# Mutating a helical minibinder against a Mytilus cystatin-A-like protein

The covered surface ran from a glycine-rich stretch near the target's N-terminus, across a strand and its adjoining loop, to a short helical turn bearing a proline and a tyrosine. The target was a cystatin-A-like protein from the mussel Mytilus, and the binder had 83 residues. All structures and effects on binding described here were calculated, not measured.

Target sequence: MADIIIGGYEDEQRSDVEVQALVDNNPEMRTDVQRARHGIDPGHMTSLTYRRQIVAGTNFIVKVFTENNEYLLLFIFQSLPYTKEQPKLTSLRVTSAIETF

Starting binder: GDEDLLEKFRGLSERERRRIFNRFLENMEKILLRLVEEGKISDENIKKFERILRRFSKAFQQGDVEALVEVLEEYRELMREIQ

Backbone model:
């Protein structure tokens, strides 16, 4: 189900420091991406754009550029602060520089 | 009333409706976070609030106006319980 567009997401917008922190501040994020990429380590992932949907917490779709010169869409769930849980990668797919989502 | 707001809402583009609805949910989340921070809501009612937020999001995604009205009534009842 590679191209399911779920209603309720806001339009794609430029990333910011808070979205970059979503990727950077969870040490398991890089490891989870590597696992989903069959062992390919993405290195540092630079967030470019994102979409978000409020669901008692926030679902994010974050377009990142990796140190392997690949573009990925990361599907990330961030729970509400009082849960004290880290953001979780729920899925990913490979994309391109020009693909809009 | 509510009927007038619904007619104005129908006049917006889908992009505008999504943006306004996410702001509405975000504001409800801010209310929940404040209640938790101030110790004014039980664990049981936190779960009810979270369920209401998820049901709002689902009903909006589906365009289900009847479900939106039902969830709004549940929200009003929850807010009375919290007071």
């Amino acid at each position: 189900m590679a191209d399911i567009i779920i209603g309720g997401y806001e339009d794609e917008q430029r990333s910011d420091v808070e979205v970059q922190a979503l990727v950077d501040n969870n040490p398991e994020m890089r490891t989870d991406v590597q696992r989903a990429r069959h062992g390919i380590d993405p290195g540092h992932m630079t967030s470019l754009t994102y979409r978000r949907q409020i669901v008692a917490g926030t679902n994010f779709i974050v377009k990142v550029f990796t140190e392997n010169n690949e573009y990925l869409l990361l599907f990330i769930f961030q729970s509400l602060p009082y849960t004290k849980e880290q953001p979780k990668l729920t899925s990913l797919r490979v994309t391109s520089a020009i693909e809009t989502f | 009333g509510d009927e007038d707001l619904l007619e104005k809402f129908r006049g917006l583009s889908e992009r505008e409706r999504r943006r306004i609805f996410n702001r509405f949910l975000e504001n409800m989340e801010k209310i929940l976070l404040r209640l938790v921070e101030e110790g004014k809501i039980s664990d049981e009612n936190i779960k009810k609030f979270e369920r209401i937020l998820r049901r709002f999001s689902k009903a909006f995604q589906q365009g289900d106006v009847e479900a939106l009205v039902e969830v709004l009534e549940e929200y009003r009842e929850l807010m009375r319980e919290i007071q």

The binder engaged through its second and third helices. Helix 2 passed from the target's Gly8 to Asp11 loop, over Ile54, to Leu80, Pro81 and Tyr82. Helix 3 ran back past the target's Tyr82, Ala56 and Gly7. A script chose the mutations, which were always in the binder, and each mutant was built on and compared with the incumbent, the best design up to that point.

## Mutant 1

Glu29 to Phe, in helix 2, made predicted binding much weaker. The glutamate had rested against target Ile54 and Leu80 while hydrogen bonding to the backbone of target Ala56 and Gly57. With phenylalanine, no reliable complex emerged. A bulky ring unable to make those bonds probably suited this loop poorly, and the starting design remained the incumbent.

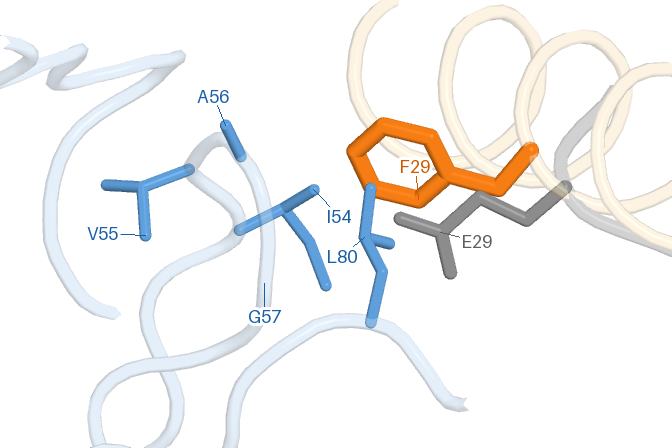
Glu29 to Phe beside target Ile54, Ala56, Gly57 and Leu80, with the old side chain gray, the new one orange and target residues blue. Only one of the repeated predictions is pictured each time, with dashes for its possible hydrogen bonds; the text counts only contacts that most of the models share.

## Mutant 2

Glu26 to Tyr, in helix 2, ranked worse and was dropped. A salt bridge to target Arg52 gave way to packing on target Ile54, while binder Asn22 lost its own packing there. The ring may have disturbed that neighbor, so the lost bridge was not necessarily the cause.

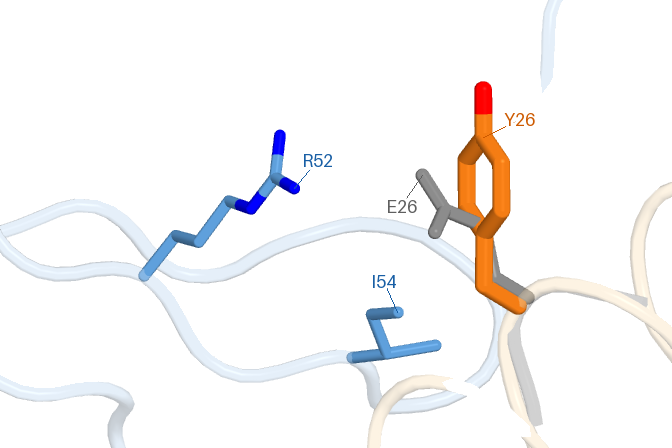
Glu26 to Tyr with target Arg52 and Ile54.

## Mutant 3

Arg18 to Thr, in helix 2, scored above the incumbent and replaced it. Arginine had touched target Gly8, hydrogen bonded to the Tyr9 backbone and formed a salt bridge with Asp11, but it also lay near the target's positive Arg51. Threonine simply packed on target Gly8 and Glu10. A compact fit without that repulsion may have outweighed the lost polar bonds.

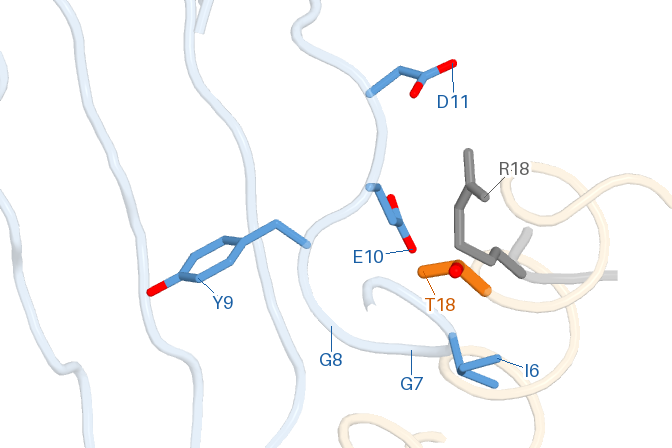
Arg18 to Thr along the target segment from Ile6 to Asp11.

## Mutant 4

Arg15 to Asn and Glu29 to His in helix 2, with Arg54 to Ile and Ser57 to Leu in helix 3, were strongly disfavored by the calculation. No dependable placement was found. Arg15 had paired with target Asp11, and Glu29 and Ser57 had bonded to the backbone between target Ile54 and Gly57, which Arg54 only grazed. Removing several polar anchors together was a plausible cause, and the set was discarded.

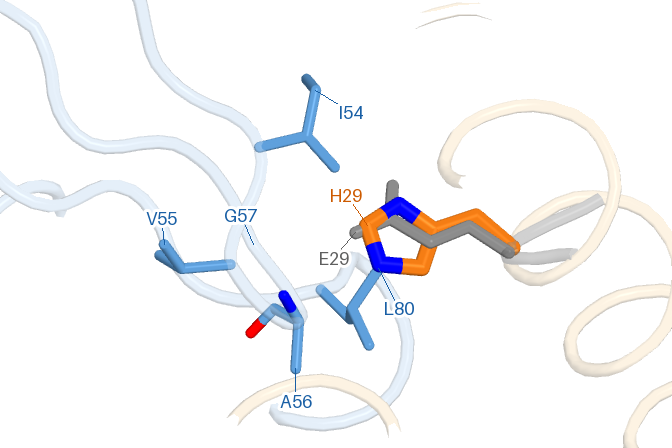
Glu29 to His, laid onto the earlier design's pose, near target Ile54 to Gly57 and Leu80.

## Mutant 5

Glu14 to Tyr, Arg15 to Lys and Glu26 to Trp in helix 2, plus Arg54 to Phe in helix 3, ranked far worse and were not kept. The binder's position became uncertain. Glu14 and Arg54 had made little contact, whereas Arg15 and Glu26 had paired with target Asp11 and Arg52. Lysine preserved the charge, so the new aromatic bulk was a suspect, though no mutation was isolated.

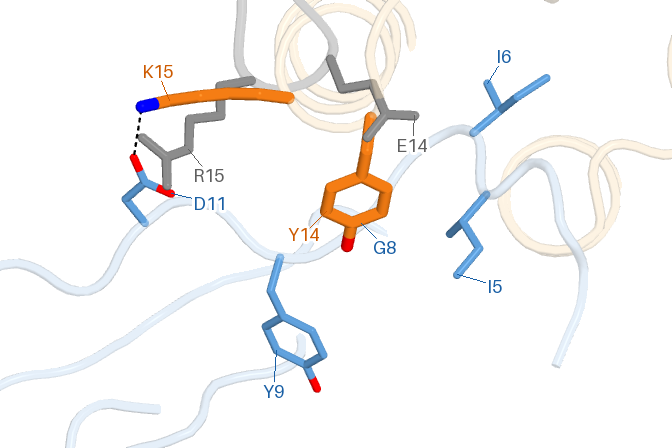
Glu14 to Tyr and Arg15 to Lys near target Gly8, Tyr9 and Asp11.

## Mutant 6

Glu14 to Trp, Leu33 to Phe and Val36 to Trp in helix 2, with Leu53 to Ala in helix 3, weakened predicted binding greatly. The model could not settle on a complex, and the incumbent stayed. Glu14 had lacked a steady partner, but Leu33 had packed on target Pro81 and Tyr82, Val36 on Tyr82, and Leu53 on Ala56. Large rings may have crowded the target's tyrosine while alanine left a gap.

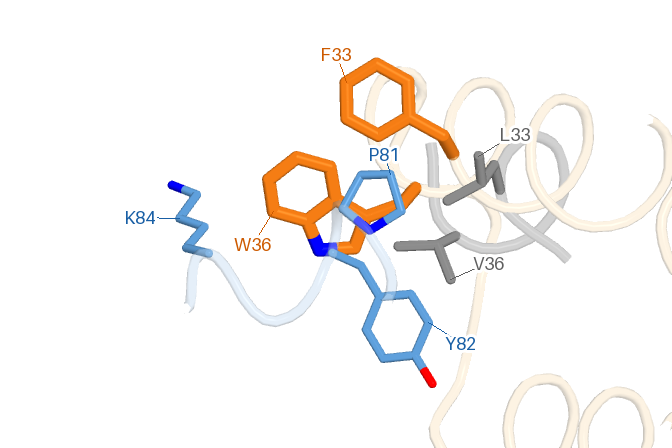
Leu33 to Phe and Val36 to Trp around target Pro81, Tyr82 and Lys84.

## Mutant 7

Thr18 to Lys, Glu26 to Pro and Leu32 to Tyr in helix 2, and Gln61 to Tyr in helix 3, scored far below the incumbent and were set aside. Contacts with target Gly8 and Glu10 (from Thr18), Arg52 and Ile54 (Glu26), Tyr82 (Leu32) and Gly7 (Gln61) gave way to an unreliable model. Proline tends to break helices, which offered one possible explanation.

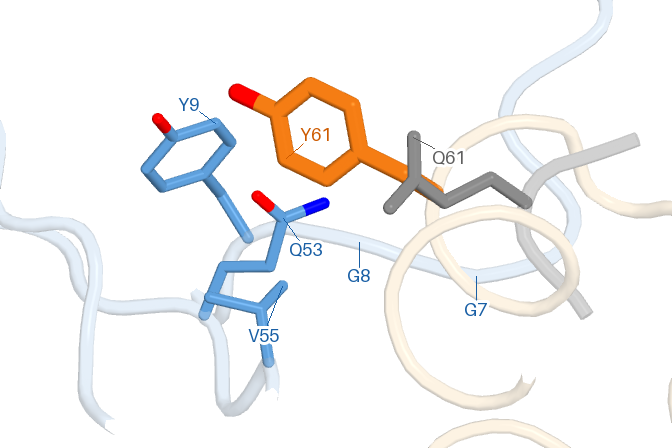
Gln61 to Tyr, laid onto the earlier design's pose, near target Gly7, Gly8, Gln53 and Val55.

## Mutant 8

Arg15 to Asn and Leu32 to Val in helix 2, with Ile46 to Met and Ser57 to Gly in helix 3, ranked far worse and were rejected. No trustworthy arrangement appeared. The mutations removed the charge facing target Asp11, reshaped side chains against target Tyr82, and deleted the hydroxyl at the target's Ile54 backbone. Glycine may also have loosened helix 3.

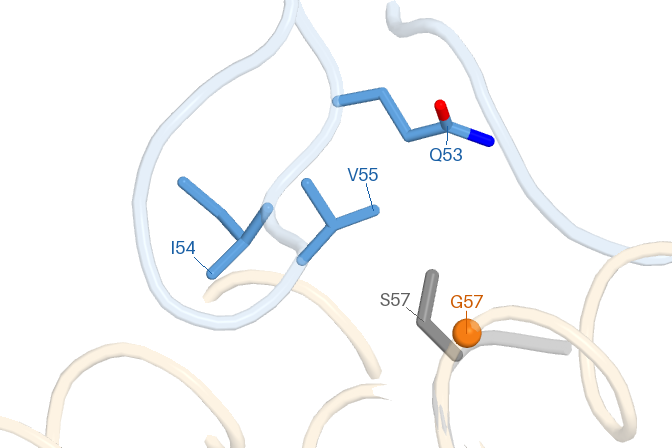
Ser57 to Gly, laid onto the earlier design's pose, beside target Gln53, Ile54 and Val55.

## Mutant 9

Phe21 to Ile and Glu29 to Gln in helix 2, with Arg54 to Asn and Gln61 to Val in helix 3, made predicted binding much stronger. This mutant became the incumbent.

Gln29 kept the packing on target Ile54 and Leu80, but bonded to the backbone of Val55 and Gly57 instead of Ala56 and Gly57. Asn54 packed on target Ala56 and bonded to its backbone, where arginine had only brushed past. Val61 still met target Gly7, and position 21 still had no steady target contact. Elsewhere, Thr18 gained target Tyr9, Glu50 gained target Ala56, and Ser57 moved its hydrogen bond from the target's Ile54 backbone to Gln53.

Amides both donate and accept hydrogen bonds without burying a charge, which plausibly suited the loop's exposed backbone. No single mutation could be credited, however.

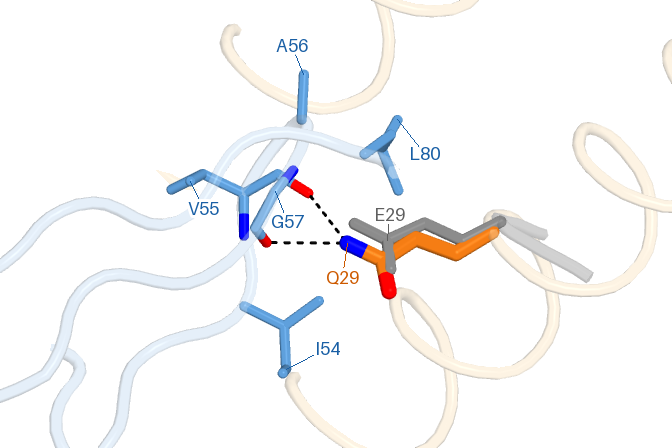
Glu29 to Gln against target Ile54, Val55, Ala56, Gly57 and Leu80.

## Mutant 10

Leu25 to Ala, Gln29 to Lys and Leu33 to Phe in helix 2, plus Ile46 to Val in helix 3, were heavily disfavored and not retained. The predicted complex was unreliable. Leu25 had covered target Ile54, Leu33 the target's Leu80 to Tyr82 turn, and Ile46 target Tyr82. Besides altering that packing, lysine could not accept hydrogen bonds as Gln29 could, which may have mattered at the target loop.

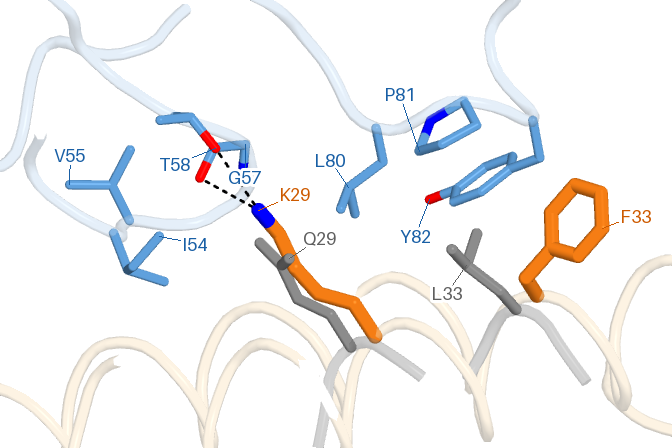
Gln29 to Lys and Leu33 to Phe near target Ile54, Gly57, Leu80 and Tyr82.

## Mutant 11

Phe60 to His, in helix 3, left predicted binding about the same, so the incumbent stood. Phenylalanine had no persistent target contact and histidine only skimmed target Gly8, suggesting a peripheral position.

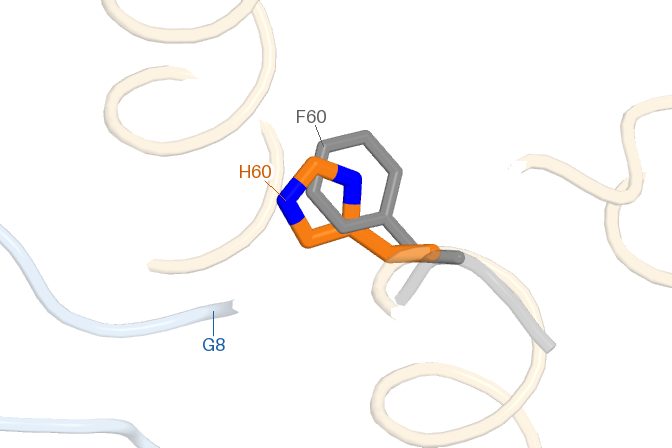
Phe60 to His near target Gly8.

## Mutant 12

Leu33 to Ile in helix 2, with Ile46 to Glu, Glu50 to Asp and Val61 to Ser in helix 3, scored far below the incumbent and were dropped. Ile33 kept leucine's partners, and Glu46 still met target Tyr82, now with a charge. The shorter Asp50 retained target Ala56 but lost both packing and a hydrogen bond with Tyr82. Ser61 only grazed the target around Gly7.

Thr18 lost target Tyr9, Asn22 gained a bond to target Glu10, and Ser57 returned from target Gln53 to Ile54 and Val55. Poorer surroundings for the target's Tyr82 probably contributed to the decline.

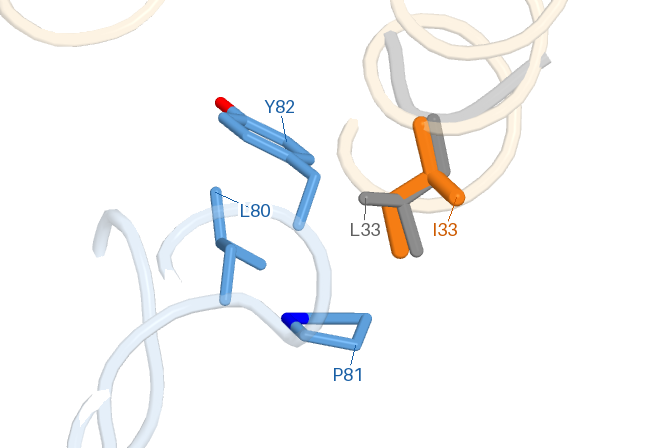
Leu33 to Ile beside target Leu80, Pro81 and Tyr82, with the old binder laid onto the new pose.

## Mutant 13

Leu32 to Gln and Leu33 to Met in helix 2, and Ser57 to Phe and Val61 to Tyr in helix 3, ranked far worse and were discarded. No convincing binding mode remained. The leucines had lain against target Tyr82, Ser57 had bonded to target Gln53, and Val61 had sat on target Gly7. Rings may not have fitted where those small residues approached the target closely.

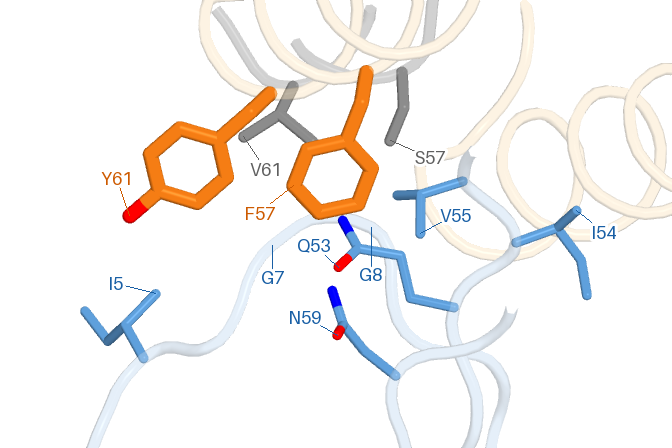
Ser57 to Phe and Val61 to Tyr, laid onto the earlier design's pose, near target Gly7, Gly8 and Gln53 to Val55.

## Mutant 14

Asn22 to Met, Leu25 to Ala, Glu26 to Tyr and Leu32 to Ile, all in helix 2, gave much weaker predicted binding and were not adopted. Met22 packed on target Ile54 but lacked asparagine's bonds to the Gly8 and Ile54 backbones. Ala25 hardly reached target Ile54, Tyr26 traded the Arg52 salt bridge for glancing contacts, and Ile32 lost target Tyr82. Thr18 and Ser57 also lost target Tyr9 and Gln53, respectively. The decline probably reflected this general thinning of the interface.

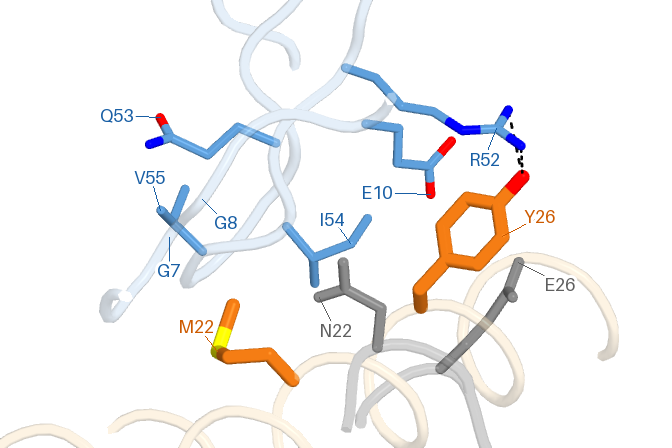
Asn22 to Met and Glu26 to Tyr near target Gly8, Glu10, Arg52 and Ile54.

## Mutant 15

Thr18 to Gln and Glu26 to Ala in helix 2, with Ile46 to Val and Val61 to Ser in helix 3, scored below the incumbent, which stayed. Gln18 bonded to the target's Gly8 backbone but gave up Tyr9 and Glu10, while Asn22 exchanged its Gly8 bond for one to Glu10. Val46 kept target Tyr82, Ala26 lost the Arg52 bridge, and Ser61 lost the packing on Gly7. Ser57 again shifted from target Gln53 to Ile54 and Val55. Looser coverage of the target's N-terminal stretch may have been responsible.

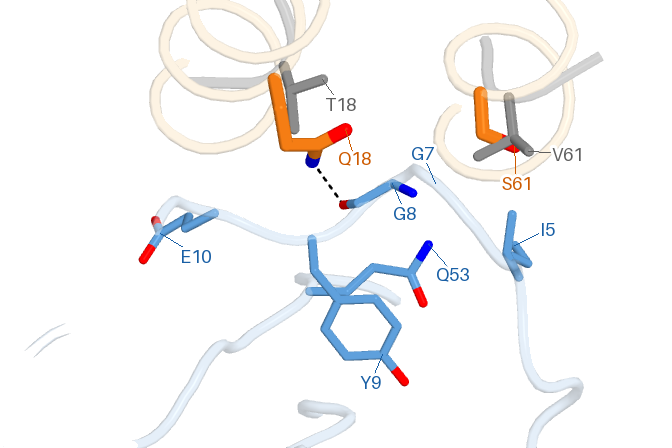
Thr18 to Gln and Val61 to Ser beside target Gly7 to Glu10 and Gln53.

## Mutant 16

Leu33 to Val, in helix 2, ranked about level with the incumbent and did not replace it. Valine kept target Pro81 and Tyr82 but no longer reached Leu80, and Glu50 lost its packing on Tyr82. A smaller aliphatic side chain apparently sufficed here.

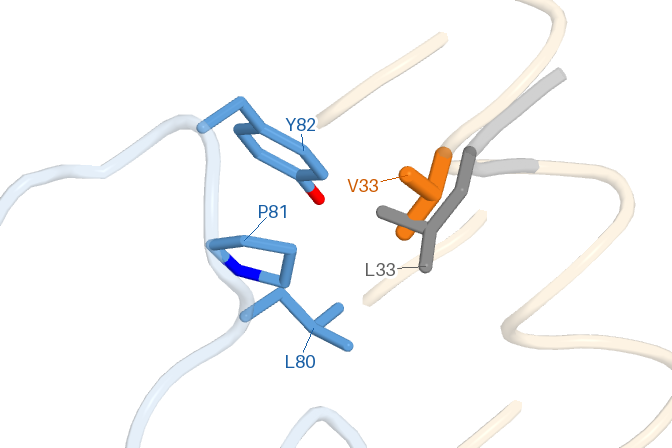
Leu33 to Val with target Leu80, Pro81 and Tyr82.

## Mutant 17

Glu26 to Lys, in helix 2, had no clear effect on predicted binding and was not carried forward. The salt bridge with target Arg52 became a close approach of like charges. The contacts did not explain this tolerance, but it suggested that the bridge contributed little, and that the cost of tyrosine in mutant 2 lay elsewhere.

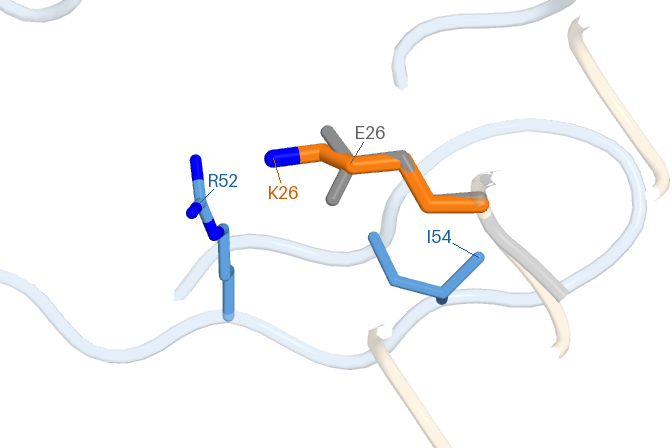
Glu26 to Lys near target Arg52 and Ile54.

## Mutant 18

Asn22 to Ala, Glu26 to Phe and Leu32 to Met in helix 2, with Asn54 to Asp in helix 3, were strongly disfavored and rejected. The binder could not be placed with confidence. Asn22 had bonded to the backbone of target Gly8 and Ile54, and Asn54 to that of Ala56, while Glu26 and Leu32 had met target Arg52 and Tyr82. Losing both amides was a plausible but untested cause.

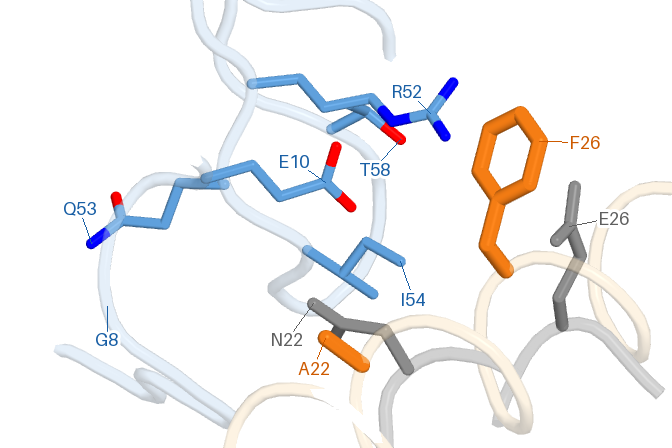
Asn22 to Ala and Glu26 to Phe near target Gly8, Glu10, Arg52 and Ile54.

## The final design

Mutant 9 was the best design overall and ranked far better than the start, with a confidently predicted interface. It carried Arg18 to Thr, Phe21 to Ile, Glu29 to Gln, Arg54 to Asn and Gln61 to Val.

Final binder: GDEDLLEKFRGLSERERTRIINRFLENMQKILLRLVEEGKISDENIKKFERILNRFSKAFVQGDVEALVEVLEEYRELMREIQ

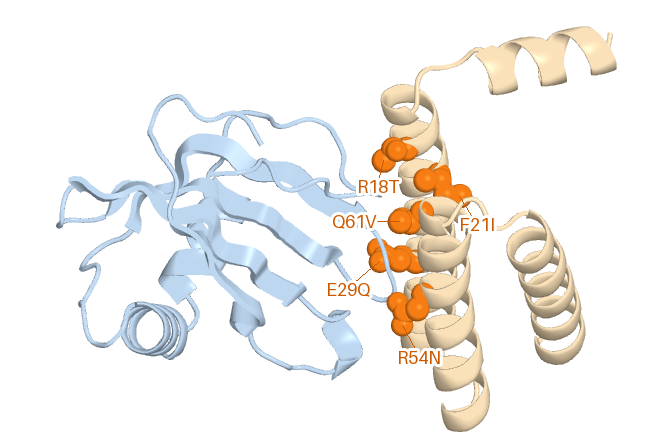
The final complex, with the target pale blue, the binder pale orange and the side chains that differ from the start as orange spheres.

## What this target wants from a binder

The predictions favored neutral polar side chains along the target's exposed backbone from Ile54 to Gly57. Binder Asn22, Gln29 and Asn54 bonded there, with Leu25 covering target Ile54, Leu53 against Ala56 and Ser57 bonding to Gln53. Around target Tyr82, the favored design held aliphatic residues at 32, 33, 36 and 46, with a glutamate at 50 long enough to reach the tyrosine. At the target's N-terminal stretch it held compact Thr18 and Val61, with Arg15 paired to Asp11. Of the favored mutations, only Thr18 was tested alone.

The calculation tolerated lysine at 26, valine at 33 and histidine at 60, so not every salt bridge or packing contact was needed. It disfavored phenylalanine at 29 and tyrosine at 26 individually. Combinations that put rings at 33, 36, 57 or 61, stripped the backbone-binding amides, shortened Leu25 or Glu50, or placed proline or glycine in a helix also ranked far worse, though the blame within each remained uncertain.